Mutations in a minibinder against a bacterial DUF1905 domain-containing protein

The starting design is a 92-residue minibinder that rests its first and third helices against a mostly helical patch of its target, a bacterial DUF1905 domain-containing protein.

Target sequence: MKIEYDAIIQKDEEHNGSYCDIPFDVLETFGKKRLKIKAIIDTVEYRGLLTPMGGKYGLFMNKEVRDKVGKTYGDTVHISIEEDTQPRVVEIPQDLLEAMLAADVKPFFDSLSFTHQKEYVQWILDAKKEETRQNRLLKAIEMMHNKIKTR

Starting binder sequence: NENESEEDRKDREEFYKNTFNLMFNIAKKKFEKEIKEVGISEEELEKEKKKIFDKLYEEYGKKNIKNAIKLLKILIKHMIIEFKKLLKKFKQ

A model of the two together, with the target as the first chain:
């Protein structure tokens, strides 16, 4: 189910951001009160969670999305919106991927939730020194070998 | 050539030792059925582990290999080879 409409970019005073109204009944349209969506705002792809806040729906945009669209408060955008049924995936750094394959722990990693996968990956990425990163890689492999779900 | 400090030497040796122990345990699990079928005791396996450790340390452990991927690949490849030799030796 794909819905297309025009909307005016409005200011979100609480979060110093922006939103567009949702001019249709979300429950009637999609059969759900809360759902992941894929939207095209003019030509820019946006993915997010559509959920009511105070009984109202809005399509919220941060500054990055607004800059890519090249528009600001008061401007009109064309919106195409549909349910996002695509599973969430974690981008795996090449060094972590190769280590997991070498130690045959990739199947265990694949069995983890998105959240647990992201925690492992983020821990590797957060290392400031190369030596720390290498030690974290080894430790991550050890933990996965021992079936530990999260960093 | 830069001289390695005592602290850096200990770090290099600890990194190798930890990586070796992990790869040895992975290989031990992989060949667990074969080890039981051949009848290798834990005492015998520990003696062979020490021989494998010393051999691979001389070839790879003294090198300043800080890249975990490179060291993991080297050690698991050679560990599989050493386990196959071990199994053949005790099978007679």

On binder helix 1, Phe15, Thr19 and Leu22 gather around target Leu138, while Ile26 meets target His145. On helix 3, Ala68, Ile69, Leu72 and Lys73 cover a surface that includes target Asp95, Glu98, Ala99 and Gln134. All structures and outcomes here are computed predictions, untested by experiment.

Each step mutates the running best, initially the starting design, and is compared with it. Mutations carry forward only where stated.

1. Binder Ile76 grazes target Ala102, and binder His78 has no steady contact. What does Ile76Pro/His78Ile do to affinity? Result: It reduces predicted affinity, and no reliable bound arrangement emerges. Proline may disrupt helix 3, though the two mutations are not tested separately.

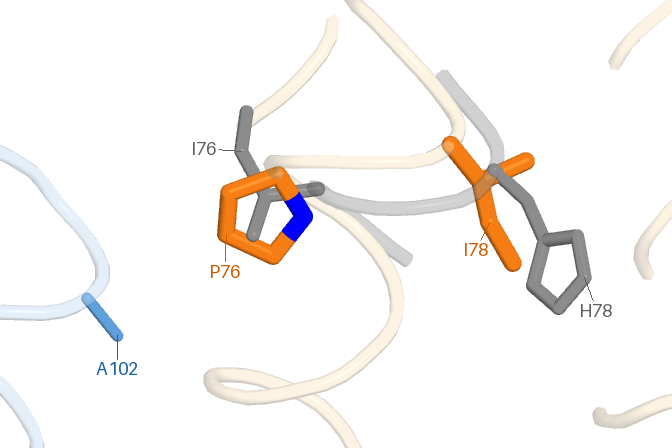
Ile76Pro/His78Ile near target Ala102, with old side chains in gray, new ones in orange and target residues in blue. These views use one predicted model apiece and draw its polar contacts as dashes; the description keeps to bonds found in a majority of the models.

2. Binder Ala68 lies against target Gln134 and makes a backbone hydrogen bond to it. Does Ala68Gln give a stronger binder, a weaker binder or no change? Result: A weaker binder is predicted, with no clear placement on the target. So close an approach probably leaves little room for glutamine.

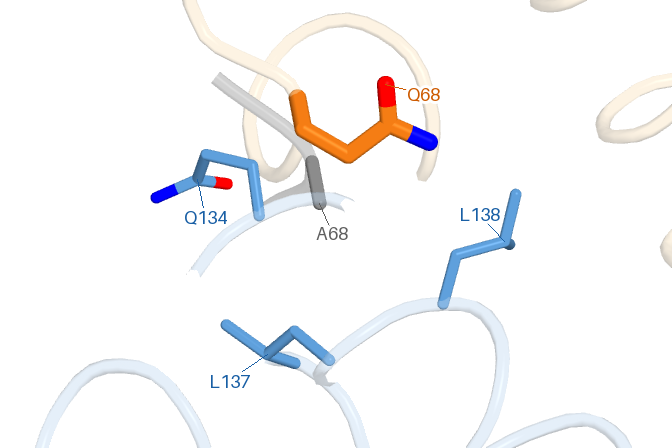
Ala68Gln with target Gln134, Leu137 and Leu138.

3. Binder Ile26 rests on target His145. Is Ile26Trp a gain-of-affinity mutation? Result: No, predicted affinity falls, and the binder's position becomes uncertain. The large indole ring may not fit between helix 1 and the target.

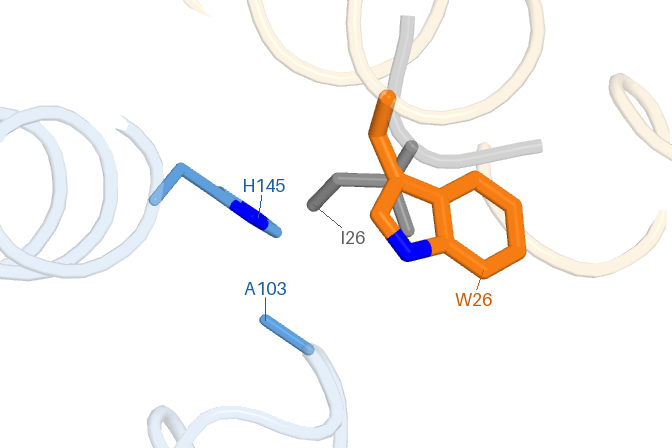
Ile26Trp with target Ala103 and His145.

4. Binder Phe15 touches target Gln134 and Leu138, while binder Ile69 touches target Asp95 and Glu98. Is Phe15Thr/Ile69Arg expected to enhance or reduce affinity? Result: It is expected to reduce it, and no convincing complex forms. Lost aromatic packing could be responsible, as could arginine's bulk, despite the acidic residues nearby.

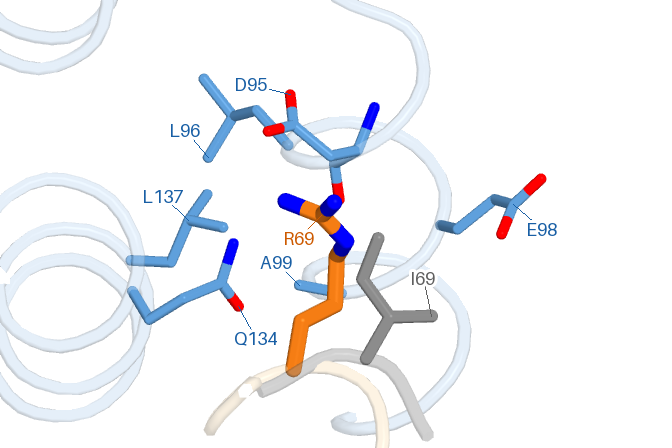
Ile69Arg, overlaid on the earlier pose, with target Asp95, Glu98, Ala99 and their neighbours.

5. Binder Ile26 still sits against target His145. What does Ile26Val do to binding? Result: It enhances predicted binding, and this variant becomes the running best. Val26 meets target Ala103, binder Asn25 takes up contact with target His145, and binder Ala68 keeps its hydrogen bond to target Gln134 but loses the packing. Together with step 3, this suggests that a smaller side chain lets helix 1 settle better.

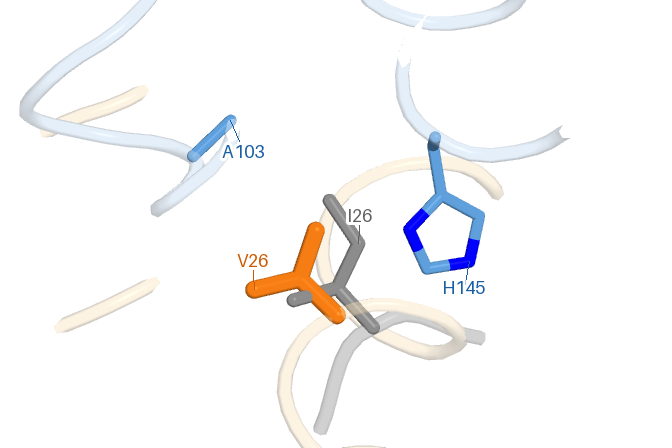
Ile26Val with target Ala103 and His145.

6. In the running best, binder Met23 touches target Ala103, and binder Lys73 forms a salt bridge with target Glu98. Is Met23Glu/Lys73Leu likely to hurt the interaction? Result: Yes, it is predicted to hurt badly, leaving no dependable pose. The pair puts a charge at a nonpolar contact and removes a salt bridge, and either could be costly.

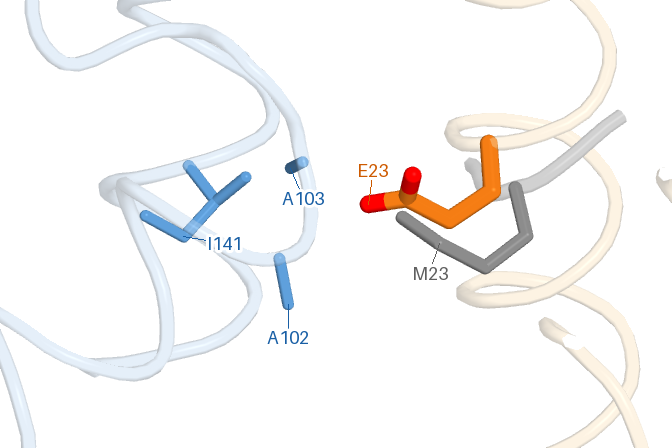
Met23Glu, overlaid on the earlier pose, with target Ala102, Ala103 and Ile141.

7. Binder Leu22 nestles against target Ile141, Glu142 and His145, and binder Ala68 hydrogen-bonds to target Gln134. Where does Leu22Ile/Ala68Gly belong: stronger, weaker or unchanged? Result: Much weaker in the prediction, with the docking unresolved. Isoleucine branches closer to the backbone and may fit poorly, while glycine may loosen helix 3.

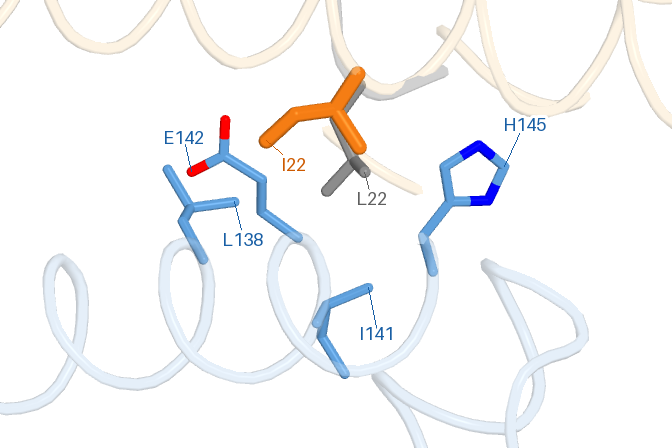
Leu22Ile, overlaid on the earlier pose, with target Leu138, Ile141, Glu142 and His145.

8. Binder Leu72 leans on target Ala99. Does Leu72Pro bring a gain in affinity? Result: No, predicted affinity drops sharply, and the binder cannot be placed reliably. Proline lacks the backbone hydrogen that a helix needs, so it probably distorts helix 3 as well as removing the leucine contact.

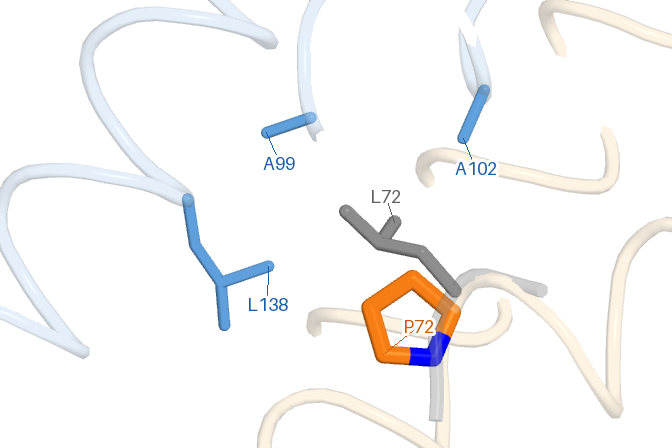
Leu72Pro, overlaid on the earlier pose, with target Ala99, Ala102 and Leu138.

9. Binder Ile76 only brushes target Ala102. Should Ile76Leu enhance or reduce affinity? Result: It is expected to do neither. Leu76 makes the same faint contact, suggesting that this edge position accepts a similar side chain. A salt bridge appears between binder Lys30 and target Asp104, without clear benefit.

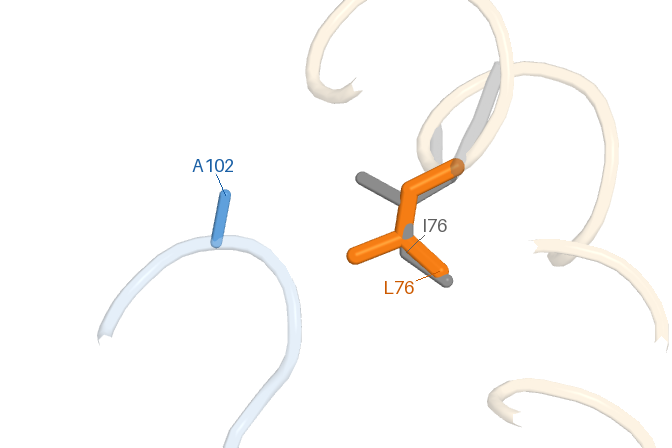
Ile76Leu with target Ala102.

10. Binder Gly61, in helix 2, makes no lasting contact with the target. How does Gly61Phe affect binding? Result: Predicted binding is about the same. Phenylalanine does not engage the target either, which probably explains why its bulk matters so little.

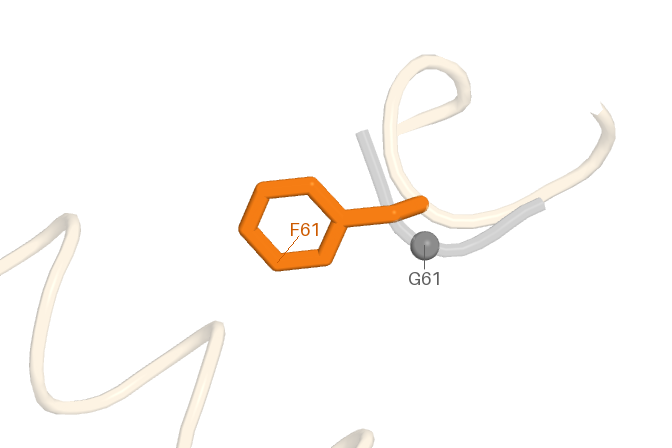
Gly61Phe, with no target residue near enough to draw.

11. Binder Leu22 contacts target Ile141, Glu142 and His145, and binder Met23 contacts target Ala103. Is Leu22Ser/Met23Tyr likely to harm the interaction? Result: Yes, the predicted harm is large, and no settled pose remains. Small, polar serine probably gives up leucine's packing, and tyrosine may add crowding, but their effects cannot be separated.

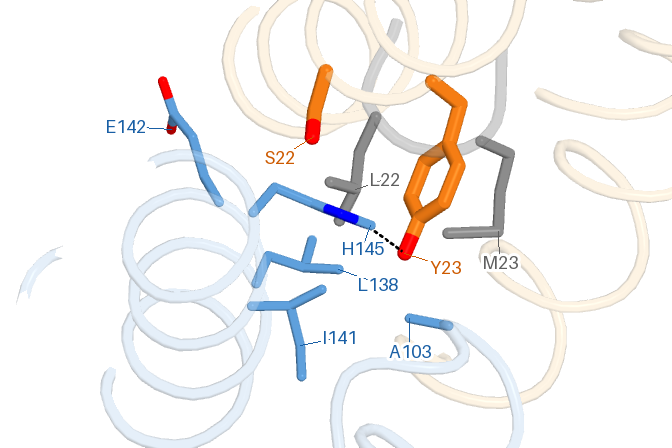
Leu22Ser/Met23Tyr with target Ala103, Leu138, Ile141, Glu142 and His145.

12. Binder Leu72 sits on target Ala99. What happens to affinity with Leu72Trp? Result: Computed affinity falls steeply, and the bound arrangement is uncertain. Tryptophan is hydrophobic too, so its size and shape are the likely problem.

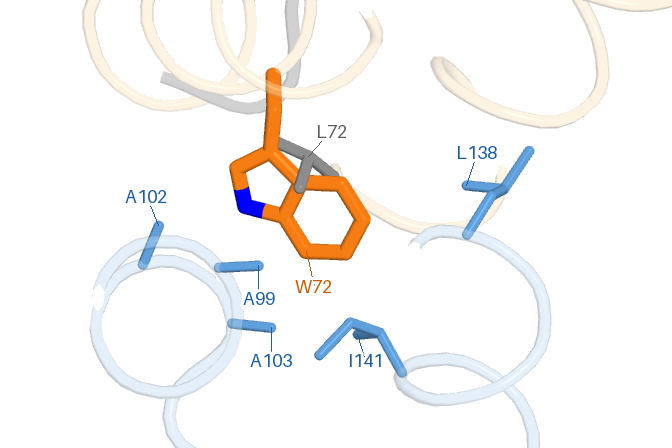
Leu72Trp with target Ala99, Ala102, Ala103, Leu138 and Ile141.

13. Binder Leu22 meets target Ile141, Glu142 and His145, while Lys66, in a binder loop, skims target Gln134. Does Leu22Tyr/Lys66Glu make the binder stronger, weaker or no different? Result: Far weaker, as modelled, with no trustworthy placement. Tyrosine may overfill leucine's space, or the new glutamate may be repelled by target Glu131.

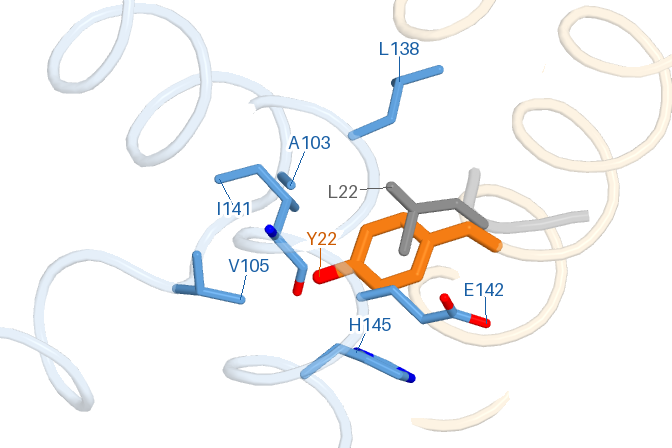
Leu22Tyr, overlaid on the earlier pose, with target Ile141, Glu142, His145 and their neighbours.

14. Binder Lys29 just reaches target His145, and binder Leu72 touches target Ala99. Is Lys29Ile/Leu72Glu a gain-of-affinity pair? Result: No, predicted affinity is roughly unchanged, although the binder sits differently. Ile29 now lies against target Ile141, Glu142 and His145, while Glu72 is near the like charge of target Asp95. The new packing may offset the loss of leucine, so this does not show that glutamate suits the earlier pose.

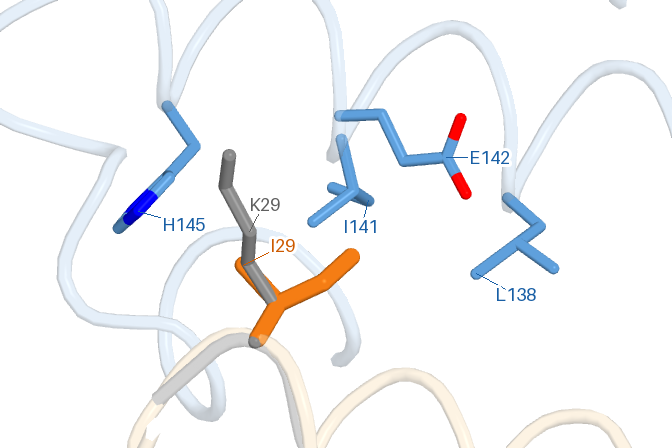
Lys29Ile, with the old binder overlaid on the new pose, beside target Leu138, Ile141, Glu142 and His145.

15. Binder Thr19 rests against target Leu138, and binder Leu72 against target Ala99. Is Thr19Leu/Leu72Phe expected to be affinity-enhancing or affinity-reducing? Result: It is expected to be strongly reducing, and yields no well-defined complex. Both mutations add bulk at existing contacts, so either may push the surfaces apart.

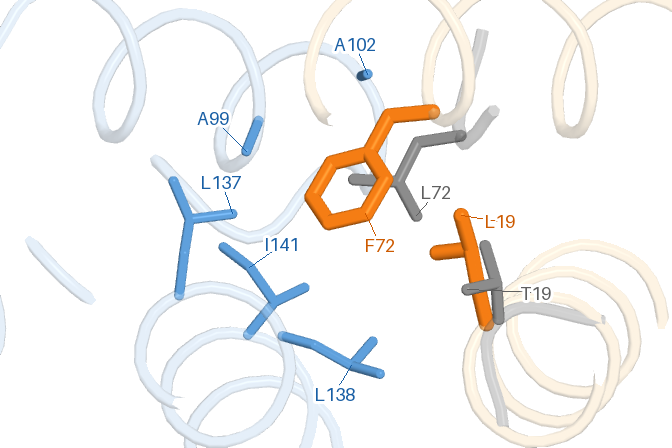
Thr19Leu/Leu72Phe with target Ala99, Ala102, Leu137, Leu138 and Ile141.

16. Binder Leu72 covers target Ala99. What does Leu72Ala do to binding? Result: It severely impairs predicted binding, and the binder finds no definite seat. Alanine suits helices, so the likely cause is lost hydrophobic packing, against the target or within the binder.

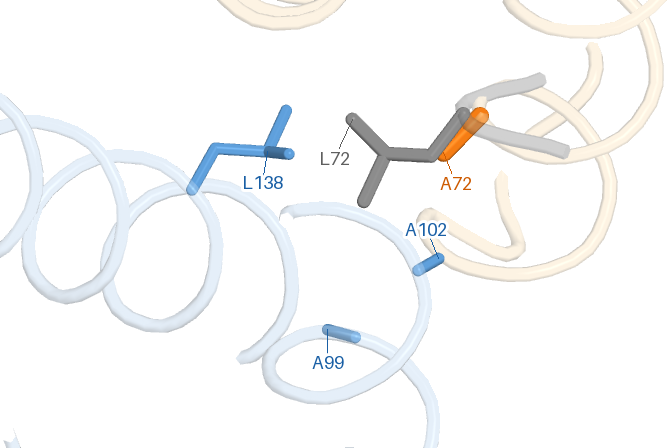
Leu72Ala with target Ala99, Ala102 and Leu138.

17. Binder Ile69 lies against target Asp95 and Glu98. Is Ile69Val likely to hurt the interaction? Result: No, it is predicted to help greatly, and it joins Ile26Val in the running best. Val69 keeps both contacts and adds target Ala99. Binder Phe15 picks up contact with target Gln134, and binder Lys66 meets target Glu131 in a salt bridge. Trimming a methyl group may let the surfaces fit more closely.

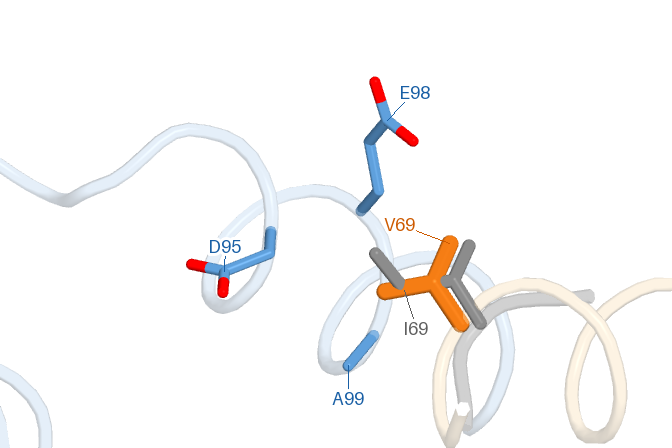
Ile69Val with target Asp95, Glu98 and Ala99.

18. Binder Thr19 touches target Leu138, and binder Lys30 has no steady partner on the target. What does Thr19Ala/Lys30Arg do to affinity? Result: It raises predicted affinity, and both mutations are kept. Ala19 still touches target Leu138, Arg30 forms a salt bridge with target Asp104, and binder Val26 now reaches that aspartate too. Alanine's small size and helix preference may help, as may the bridge, though a similar bridge brings no clear gain in step 9.

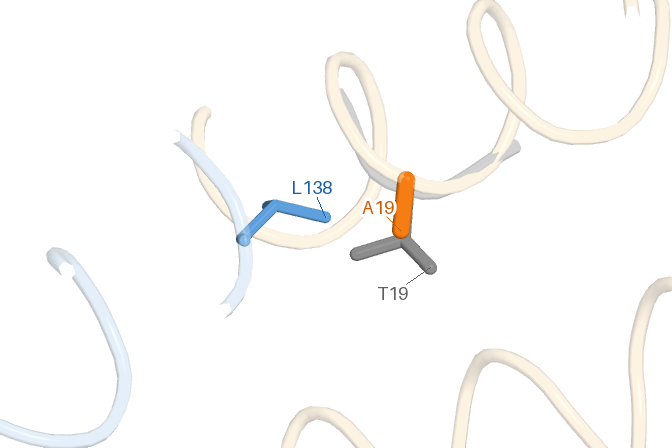
Thr19Ala with target Leu138.

The best design overall carries Thr19Ala/Ile26Val/Lys30Arg/Ile69Val. It is predicted to bind far better than the start, and its interface is modelled with confidence.

Final binder sequence: NENESEEDRKDREEFYKNAFNLMFNVAKKRFEKEIKEVGISEEELEKEKKKIFDKLYEEYGKKNIKNAVKLLKILIKHMIIEFKKLLKKFKQ

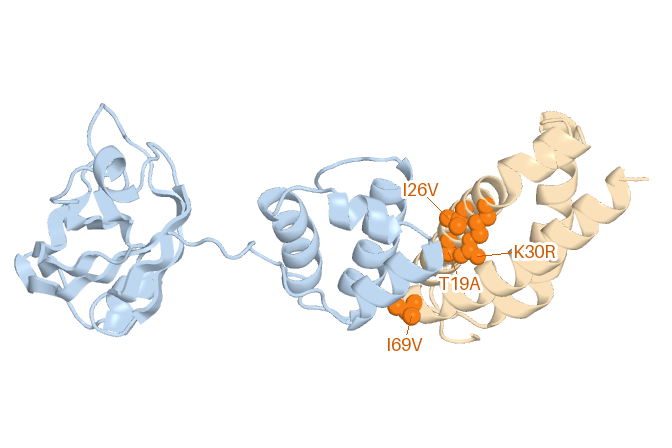
The whole final complex, with the target in pale blue, the binder in pale orange and side chains that differ from the start as orange spheres.

What does this target want from a binder? The predictions favor two intact helices presenting compact nonpolar side chains. The clearest evidence is for valine over isoleucine at binder position 69, against target Asp95, Glu98 and Ala99, and at position 26, against target Ala103 and Asp104. In this pose they also favor leucine at 72, over target Ala99, and alanine at 68, beside target Gln134 and Leu137.

Binder Phe15, Ala19, Leu22 and Met23 extend the nonpolar face across target Leu138, Ile141 and Ala103. Around it, binder Arg30, Lys66 and Lys73 pair with target Asp104, Glu131 and Glu98, respectively. These positions change only in paired mutations, so their individual needs are less certain.

The predictions argue against proline in helix 3, tryptophan at 26, glutamine at 68, and much larger or smaller side chains at 72. Every pair that replaces binder Leu22 also fares poorly. Overall, they favor a snug nonpolar centre, edged with positive charges that face the target's acidic residues.